Scientist: The target is a THAP4-like heme-binding beta-barrel domain-containing protein from Pseudomonadota.

Target sequence: MTEQLDAIDFGPLTGLIGTWVGDKGVDRAPEPDGEERSPFYEILTFSAADDVDNAEEQELVALQYRQLVSRKSNDKIFHDESGYWIWEDDNQLLMNSFAIPRGLALTAGGSVKEENGALVLSVTAGNAEWPVAQSPFLQEKARTVSFERTFTLEGDVLRYQQKTVLEIYGRTFEHTDVSTLTRQAAE

Starting minibinder sequence: SMTDREQDQEFRERFYEAEAIIEQREAEIAELEESGAVSPEELQALKDRLEAYEQRAADHMASFL

The two are predicted to dock like this:
């Protein structure tokens, strides 16, 4: 049940509203000859935000969200992300604007398409149009060069894939993160 | 809660642990390359192993970001 009764059509964002849980993930920490494995779970919550009118020239709808990724062994959060998914129907523009408490924030832009009965939401950042803001420490020690994120929504299953190009340890690396979540029933 | 700061501590520990290992390995490889104490094939194998470690460390740090 949305809190914005009667008026707001969130367009392609509508199906995201609610709480999503993924609990099959394993975090892999490096060891000299392999990796240490730590199971994790994640909770991703979307809620309706009020619509926005930018000087009658841009009308937007948005969901507020939070993503928490925690270790199963001790419930310790190691990724905490808060932001908005934003839709501009007139221009068919999708945006994902978020921050993490480690001093990084961005707005990524992209589009929505329907593919084989699934809704695909794709955004990118790390270019002149959609730059990444990050602290001096991150710029020097662990700089995010670019970011791509795709959500695929099909019924009560939400999958995401994201790529981060990271400058760290004096080199540039590409990291891919993949997750599958299922909708948590209310109650 | 007090646990919110534990995520920062793990990030810091993992970041500096990996940095120290990488710096040590880079220095060892540089010494071997300058001295010629190992074959070119052995040197390349050490470089490849370090690069694989760097990728795993970068992937892990990216999970916090």
């Amino acid at each position: 049940m949305t809190e914005q009764l009667d008026a707001i059509d969130f367009g392609p964002l509508t199906g995201l509203i609610g709480t999503w849980v993924g609990d099959k993930g394993v975090d892999r920490a490096p060891e000299p000859d392999g990796e240490e494995r730590s199971p994790f779970y994640e909770i991703l919550t979307f809620s309706a935000a009020d619509d926005v009118d930018n000087a009658e020239e841009q009308e937007l709808v948005a969901l507020q969200y939070r993503q928490l990724v925690s270790r199963k062994s001790n419930d310790k959060i190691f990724h905490d992300e808060s932001g908005y998914w934003i839709w501009e129907d007139d221009n068919q523009l999708l945006m994902n604007s978020f921050a993490i408490p480690r001093g990084l924030a961005l707005t990524a832009g992209g589009s929505v398409k329907e593919e084989n009965g699934a809704l695909v939401l794709s955004v990118t950042a790390g270019n002149a149009e959609w730059p990444v803001a990050q602290s001096p420490f991150l710029q020097e020690k662990a700089r995010t060069v670019s970011f791509e994120r795709t959500f695929t929504l099909e019924g009560d299953v939400l999958r995401y894939q994201q790529k981060t190009v990271l400058e760290i340890y004096g080199r540039t690396f590409e990291h891919t993160d993949v997750s599958t979540l299922t909708r948590q029933a209310a109650e | 809660s007090m646990t919110d700061r534990e995520q920062d501590q793990e990030f810091r520990e993992r970041f500096y642990e990996a940095e120290a290992i990488i710096e040590q390995r880079e220095a060892e490889i540089a010494e071997l390359e300058e001295s010629g104490a190992v074959s070119p094939e052995e040197l390349q194998a050490l470089k490849d192993r370090l690069e694989a470690y760097e990728q795993r460390a970068a992937d892990h740090m990216a999970s916090f970001l």

All structures and binding effects here are computed, and none has been tested experimentally.

How do the binder mutations Arg14Gln and Glu54Gln change binding in the first round?

Colleague: They leave predicted binding about as is, so the starting design remains the parent, the best design so far. Binder position 14 loses its salt bridge to target Glu36. Gln54 still rests against target Phe173 and trades a salt bridge with target Arg171 for a hydrogen bond. Neither charge pair seems essential.

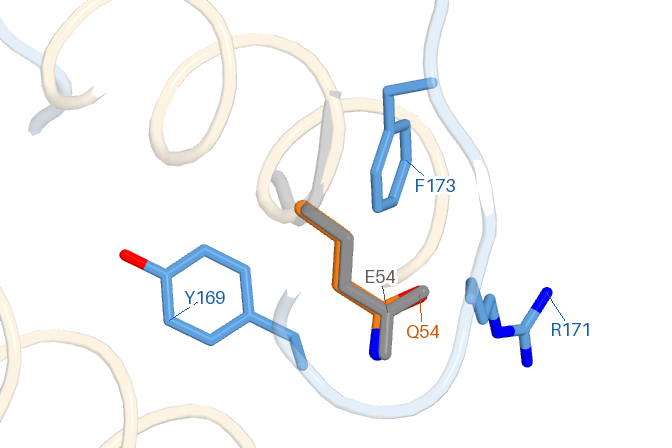
Glu54Gln beside target Tyr169, Arg171 and Phe173, with the old side chain gray, the new one orange and target residues blue. The close-ups each come from a single predicted structure, whose polar contacts are dashed; a bond that most other predictions lack is treated as absent in the text.

Scientist: What's the effect of Glu54Asp with Phe64Met?

Colleague: Neutral, by prediction, and the parent stays. In the binder's second helix, the shorter Asp54 still reaches target Arg171 and Phe173. Met64 gives up the ring's packing against target Phe78 and Arg102, though it has a backbone hydrogen bond to the latter. New contacts, including a salt bridge from binder Glu51 to target Arg171, may compensate.

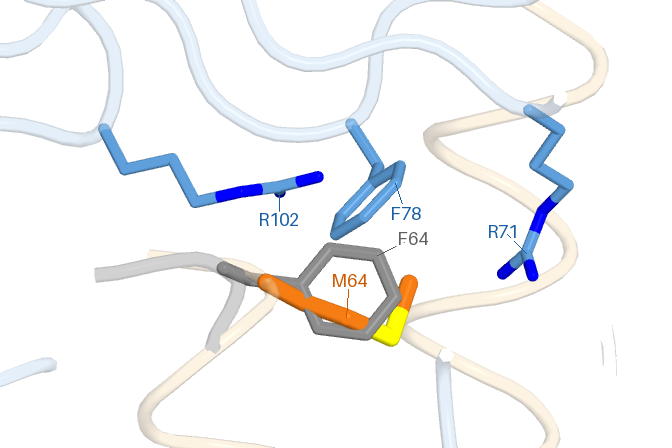
Phe64Met with target Arg71, Phe78 and Arg102.

Scientist: Tighter or looser binding after Glu10Tyr and Leu65Tyr?

Colleague: Looser, the predictions say, so neither is kept. In the parent, Glu10 forms salt bridges with target Arg71 and Lys76, while the terminal Leu65 lies against target Ile100 and Arg102. Tyrosines remove the charge at one site and add bulk at the other, but the variant cannot be placed reliably, leaving the cause uncertain.

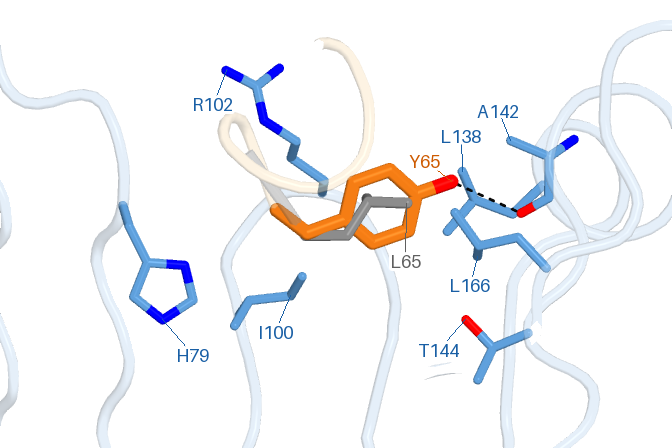
Leu65Tyr among target residues including His79, Ile100, Arg102 and Leu138.

Scientist: Does Gln7Met bring about stronger binding than the parent's?

Colleague: No, predicted binding roughly matches, and Gln7 stays. This residue in the binder's first helix touches target Ile77 and hydrogen-bonds through its backbone to target Arg102. Methionine preserves both and also reaches target Phe78, with no evident benefit.

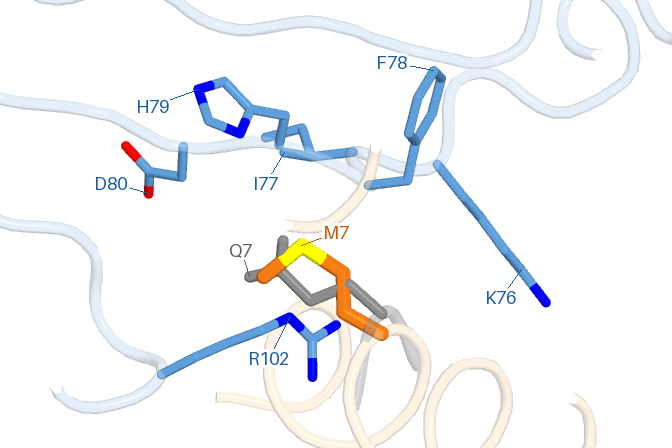
Gln7Met near target Ile77, Phe78 and Arg102.

Scientist: Will the target be bound less tightly after Glu54Gln and Met61Arg?

Colleague: Yes, far less tightly in the prediction, and the pair is dropped. The parent's Met61 sits against target Ile168, a nonpolar spot likely to suit a charged arginine poorly. Since Glu54Gln is tolerated in the first round, suspicion falls on Met61Arg, but there is no trustworthy pose to confirm it.

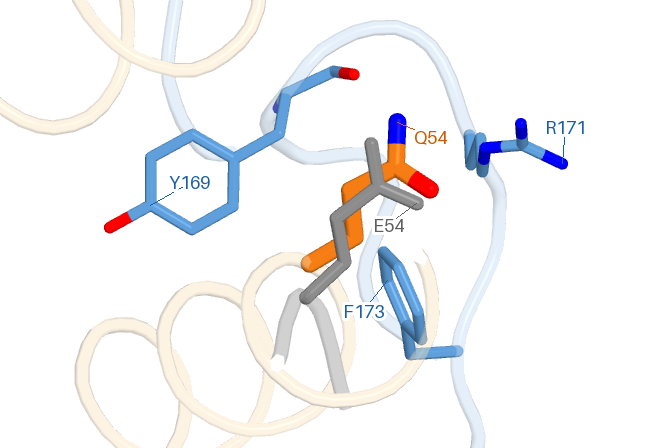
Glu54Gln, with the variant overlaid on the parent's pose, beside target Tyr169, Arg171 and Phe173.

Scientist: What is the expected outcome of Phe11Gln with Leu65Val?

Colleague: Probably diminished binding, so the parent stands. Binder Gln11 still lies against target Arg102 and adds a hydrogen bond to it. Val65, however, only grazes target His79 and Ile100, whereas leucine packs against Ile100 and Arg102. Both mutations shrink the nonpolar surface, and either could be responsible.

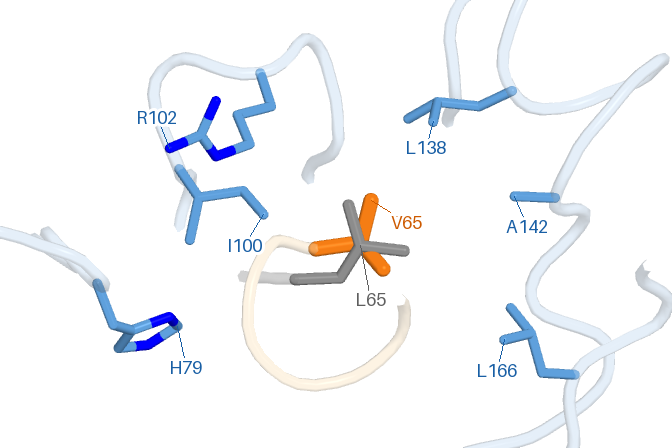
Leu65Val with target His79, Ile100, Arg102 and Leu138.

Scientist: Briefly, how do Phe15Tyr and Gln55Arg change binding?

Colleague: They boost predicted binding, and this becomes the parent. Binder Tyr15 keeps phenylalanine's place against target Phe137, Lys141, Ile168 and Tyr169. Arg55 stays on target Phe173 but lacks glutamine's hydrogen bond to the backbone of target Glu174. Elsewhere, binder Phe11 now meets target Leu138, and binder Tyr16 meets target Phe137. The first helix may sit more snugly, though this round cannot separate the mutations.

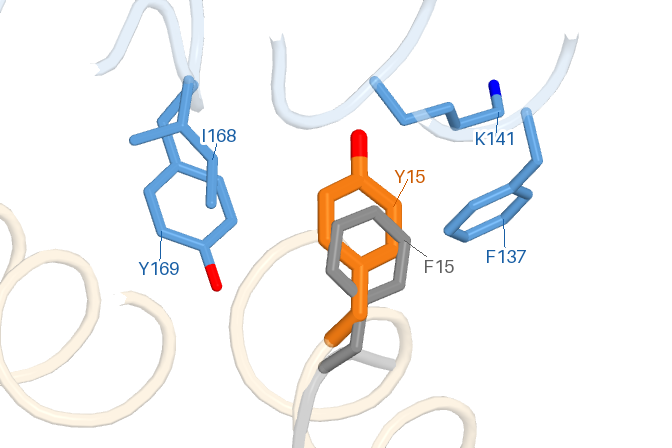
Phe15Tyr with target Phe137, Lys141, Ile168 and Tyr169.

Scientist: What's the effect of Arg49Tyr?

Colleague: Negative, as modelled, so Arg49 stays in the binder's second helix. Its salt bridge to target Asp33 gives way to a ring resting on target Pro32, and binder Arg56 loses its hold on target Gly34. The new packing apparently fails to repay those losses.

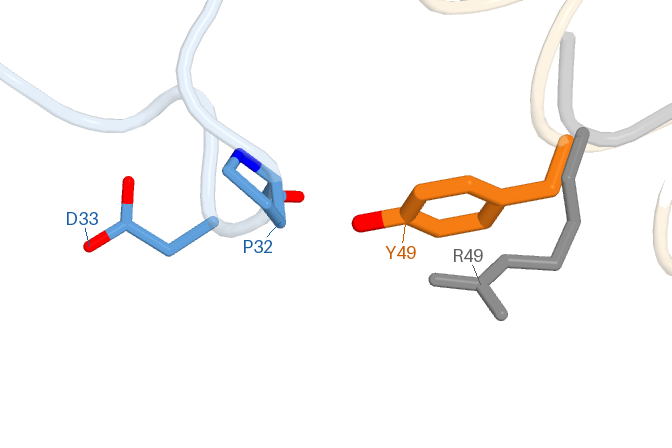
Arg49Tyr beside target Pro32 and Asp33.

Scientist: Tighter or looser after Tyr15Phe and Asp59Leu?

Colleague: Much looser, by prediction, and both are discarded. The parent's Asp59 touches target His175 and makes a hydrogen bond to it that leucine's side chain cannot. Binder position 15 also loses its hydroxyl. Either might matter, but the variant's placement is too uncertain to read new contacts.

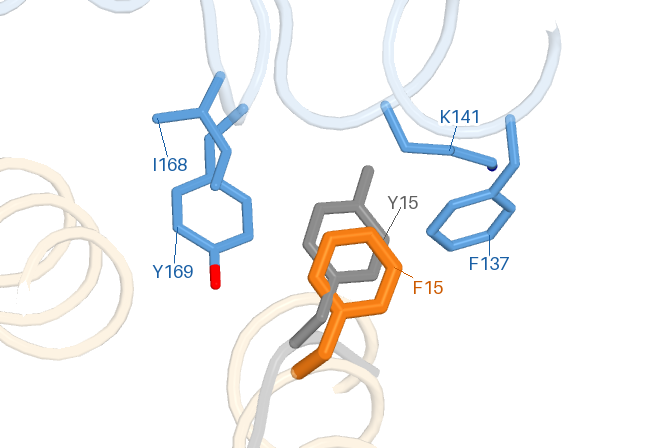
Tyr15Phe beside target Phe137, Lys141, Ile168 and Tyr169.

Scientist: Does Met61Gly give stronger binding than the parent's?

Colleague: No, computed binding weakens sharply, and methionine is retained. Glycine has no side chain to cover target Ile168, and binder Phe64 loses its backbone hydrogen bond to target His79. Lost nonpolar packing is a likely cause, and glycine may also loosen the helix.

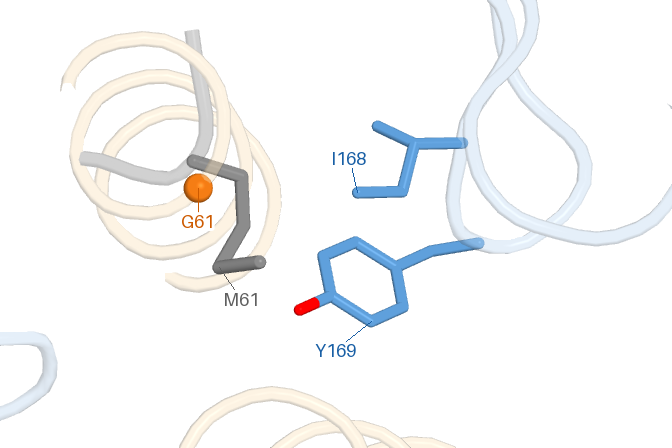
Met61Gly with target Ile168 and Tyr169.

Scientist: Will the target be held less tightly after Ala57Arg and Phe64Ile?

Colleague: Yes, the predicted hold is far weaker, so the parent is unchanged. Binder Arg57 touches target Tyr169, as alanine does. Ile64 keeps contact with target Phe78 and His79 but loses both packing and a backbone hydrogen bond with target Arg102. That loss could matter, as could crowding from the much longer arginine.

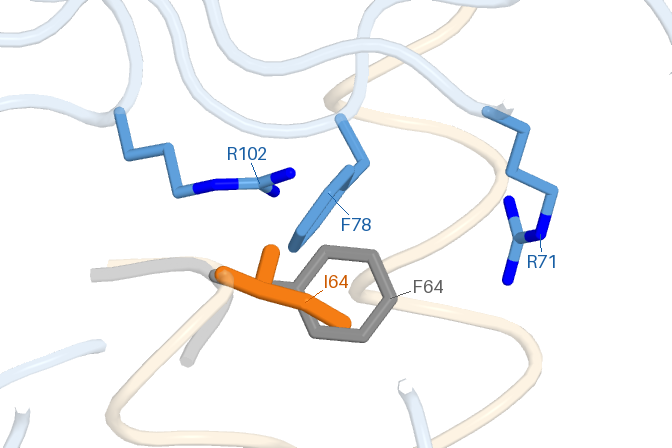
Phe64Ile near target Arg71, Phe78 and Arg102.

Scientist: What outcome is expected from Glu54Ile?

Colleague: Probably improved binding, making this the new parent. Binder position 54 exchanges its salt bridge to target Arg171 for packing against target Tyr169, Arg171 and Phe173. Binder Met61 also reaches that tyrosine. Aromatic rings and an arginine's hydrocarbon stem offer a largely nonpolar surface, which may explain why isoleucine helps where the glutamine and aspartate variants show no gain.

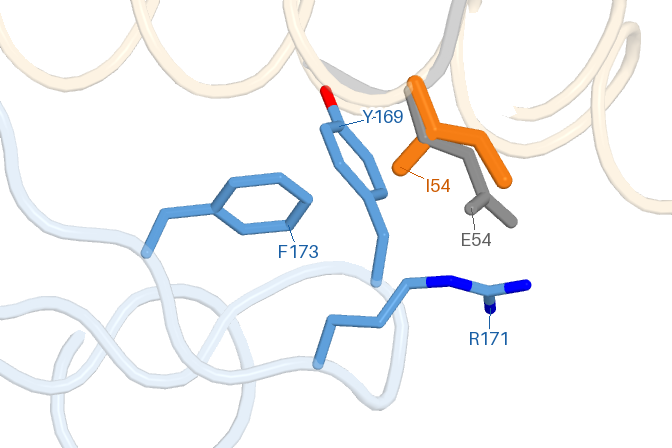
Glu54Ile with target Tyr169, Arg171 and Phe173.

Scientist: What do Arg25Trp and His60Trp do to binding?

Colleague: They erode it in the model, and neither is carried forward. Binder Trp25 still touches target Pro32 but loses arginine's hydrogen bond to its backbone. Trp60 likewise stays against target Arg28, Ala29 and Pro30 but loses histidine's hydrogen bond to target Asp27. Larger rings seem a poor exchange for these polar contacts, though the individual costs are unknown.

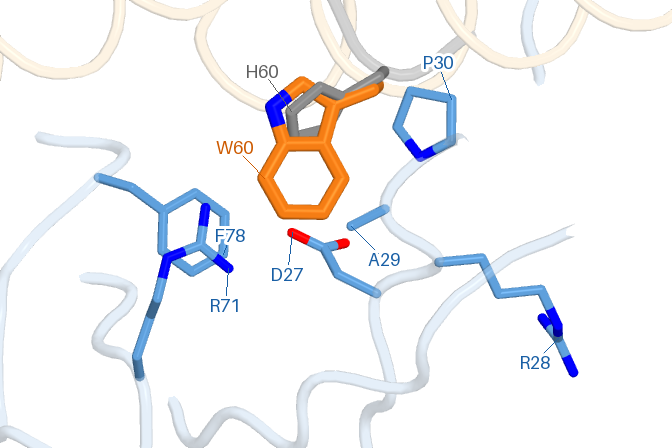
His60Trp alongside target Asp27, Arg28, Ala29 and Pro30.

Scientist: And the effect of Tyr15Phe alone?

Colleague: Negative, by prediction, so Tyr15 stays. Both rings touch target Phe137, Lys141, Ile168 and Tyr169, so direct contacts don't explain it. Binder Phe11 does lose target Phe137 and Leu138, suggesting an effect on how the helix sits. This supports a role for tyrosine in the earlier gain. The steeper fall when Asp59Leu accompanies this mutation suggests a cost there too, albeit in a different parent.

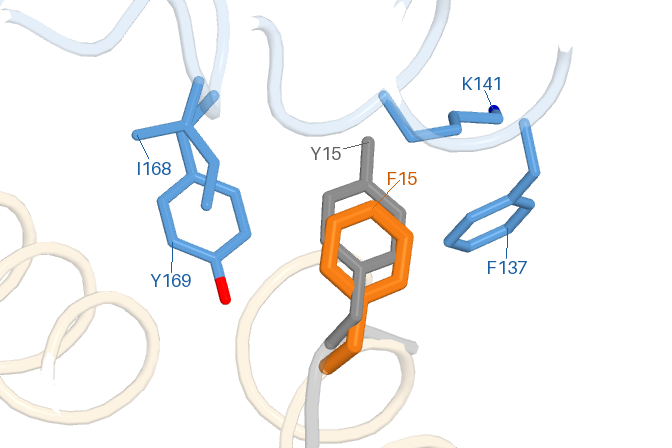
Tyr15Phe among target Phe137, Lys141, Ile168 and Tyr169.

Scientist: Tighter or looser with Gln7His and Tyr16Ile?

Colleague: Far looser, as computed, and the parent is kept. Binder His7 preserves glutamine's contacts and adds a hydrogen bond to the backbone of target Ile77. Ile16 loses tyrosine's contact with target Phe137, and binder Phe11 and Arg12 part from that ring too. Disruption of this patch is the likelier explanation, although neither mutation is tried alone.

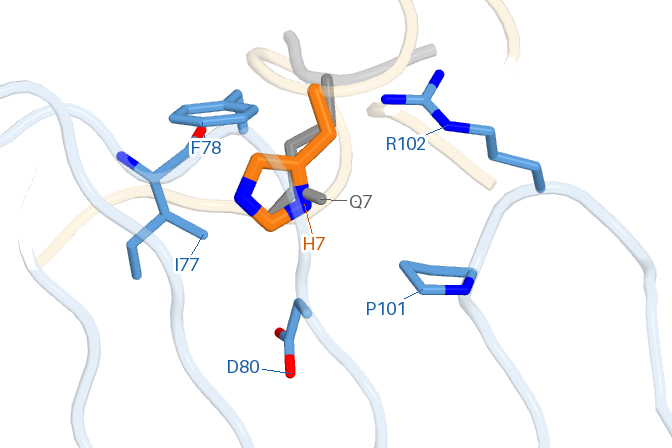
Gln7His with target Ile77, Phe78 and Arg102.

Scientist: Do Glu19Asp and Met61Val bring about stronger binding?

Colleague: No, predicted binding weakens greatly, and both are set aside. Binder position 19 only brushes the target before and after. Val61 still touches target Ile168 but no longer reaches Tyr169, and binder Phe11 loses target Phe137 and Leu138. A short, branched side chain may fill methionine's space poorly, consistent with the glycine result, but Glu19Asp could contribute.

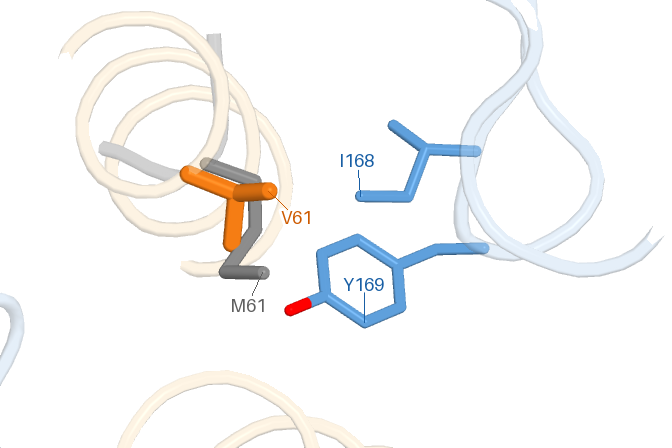
Met61Val beside target Ile168 and Tyr169.

Scientist: Will the target be bound less tightly after Glu17Lys and Ala18Phe?

Colleague: No, more tightly according to the prediction, and both are kept. Binder Ala18 touches only target Tyr169, whereas phenylalanine spans that residue and target Pro30. Binder position 17 goes from no lasting contact to a faint one with target Glu31. The added ring is a plausible source of the gain, though lysine's positive charge near that glutamate may also help.

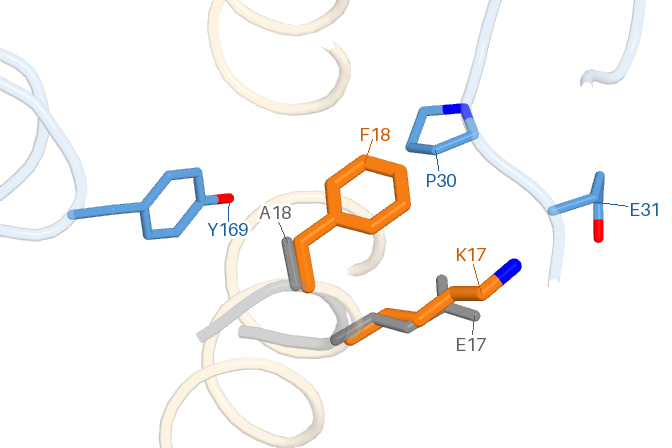
Ala18Phe and Glu17Lys with target Pro30, Glu31 and Tyr169.

Scientist: Which design comes out best overall?

Colleague: That one, carrying Phe15Tyr, Glu17Lys, Ala18Phe, Glu54Ile and Gln55Arg. Its predicted binding is far better than the starting design's, and its interface is modelled with confidence.

Final sequence: SMTDREQDQEFRERYYKFEAIIEQREAEIAELEESGAVSPEELQALKDRLEAYIRRAADHMASFL

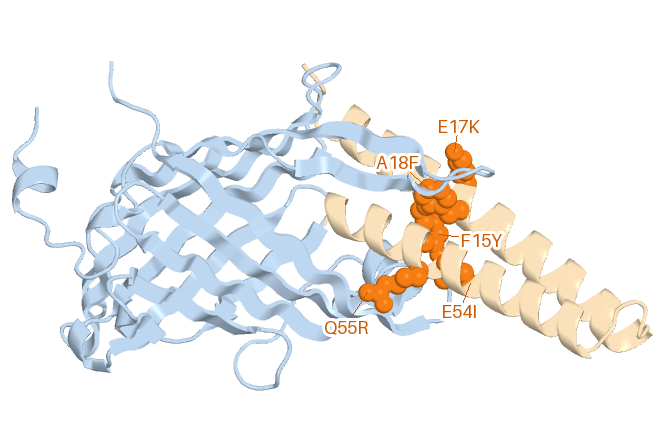
The whole final complex, with the target pale blue, the binder pale orange and side chains that differ from the start as orange spheres.

Scientist: So what does this target want from a binder?

Colleague: The predictions favor nonpolar and aromatic packing around target Ile168, Tyr169 and Phe173. Single mutations give the clearest support for binder Ile54, the long, flexible Met61, and tyrosine over phenylalanine at position 15. Paired mutations suggest keeping binder Phe18 against target Pro30 and Tyr169, and the rings of binder Phe11 and Tyr16 against target Phe137. At the binder's end, Phe64 covers target Phe78 and Arg102, although methionine is tolerated in one pair, and Leu65 covers target Ile100 and Leu138.

The predictions also favor retaining certain polar residues: binder Arg49 and, less certainly, Glu10, Asp59 and His60, the last three facing target Arg71, His175 and Asp27 respectively. They argue against shortening or charging binder position 61, thinning the packing on target Phe137, and replacing those polar residues with bulky hydrophobic ones. A salt bridge can be worth giving up, as at binder position 54, when its replacement fits the surrounding target surface.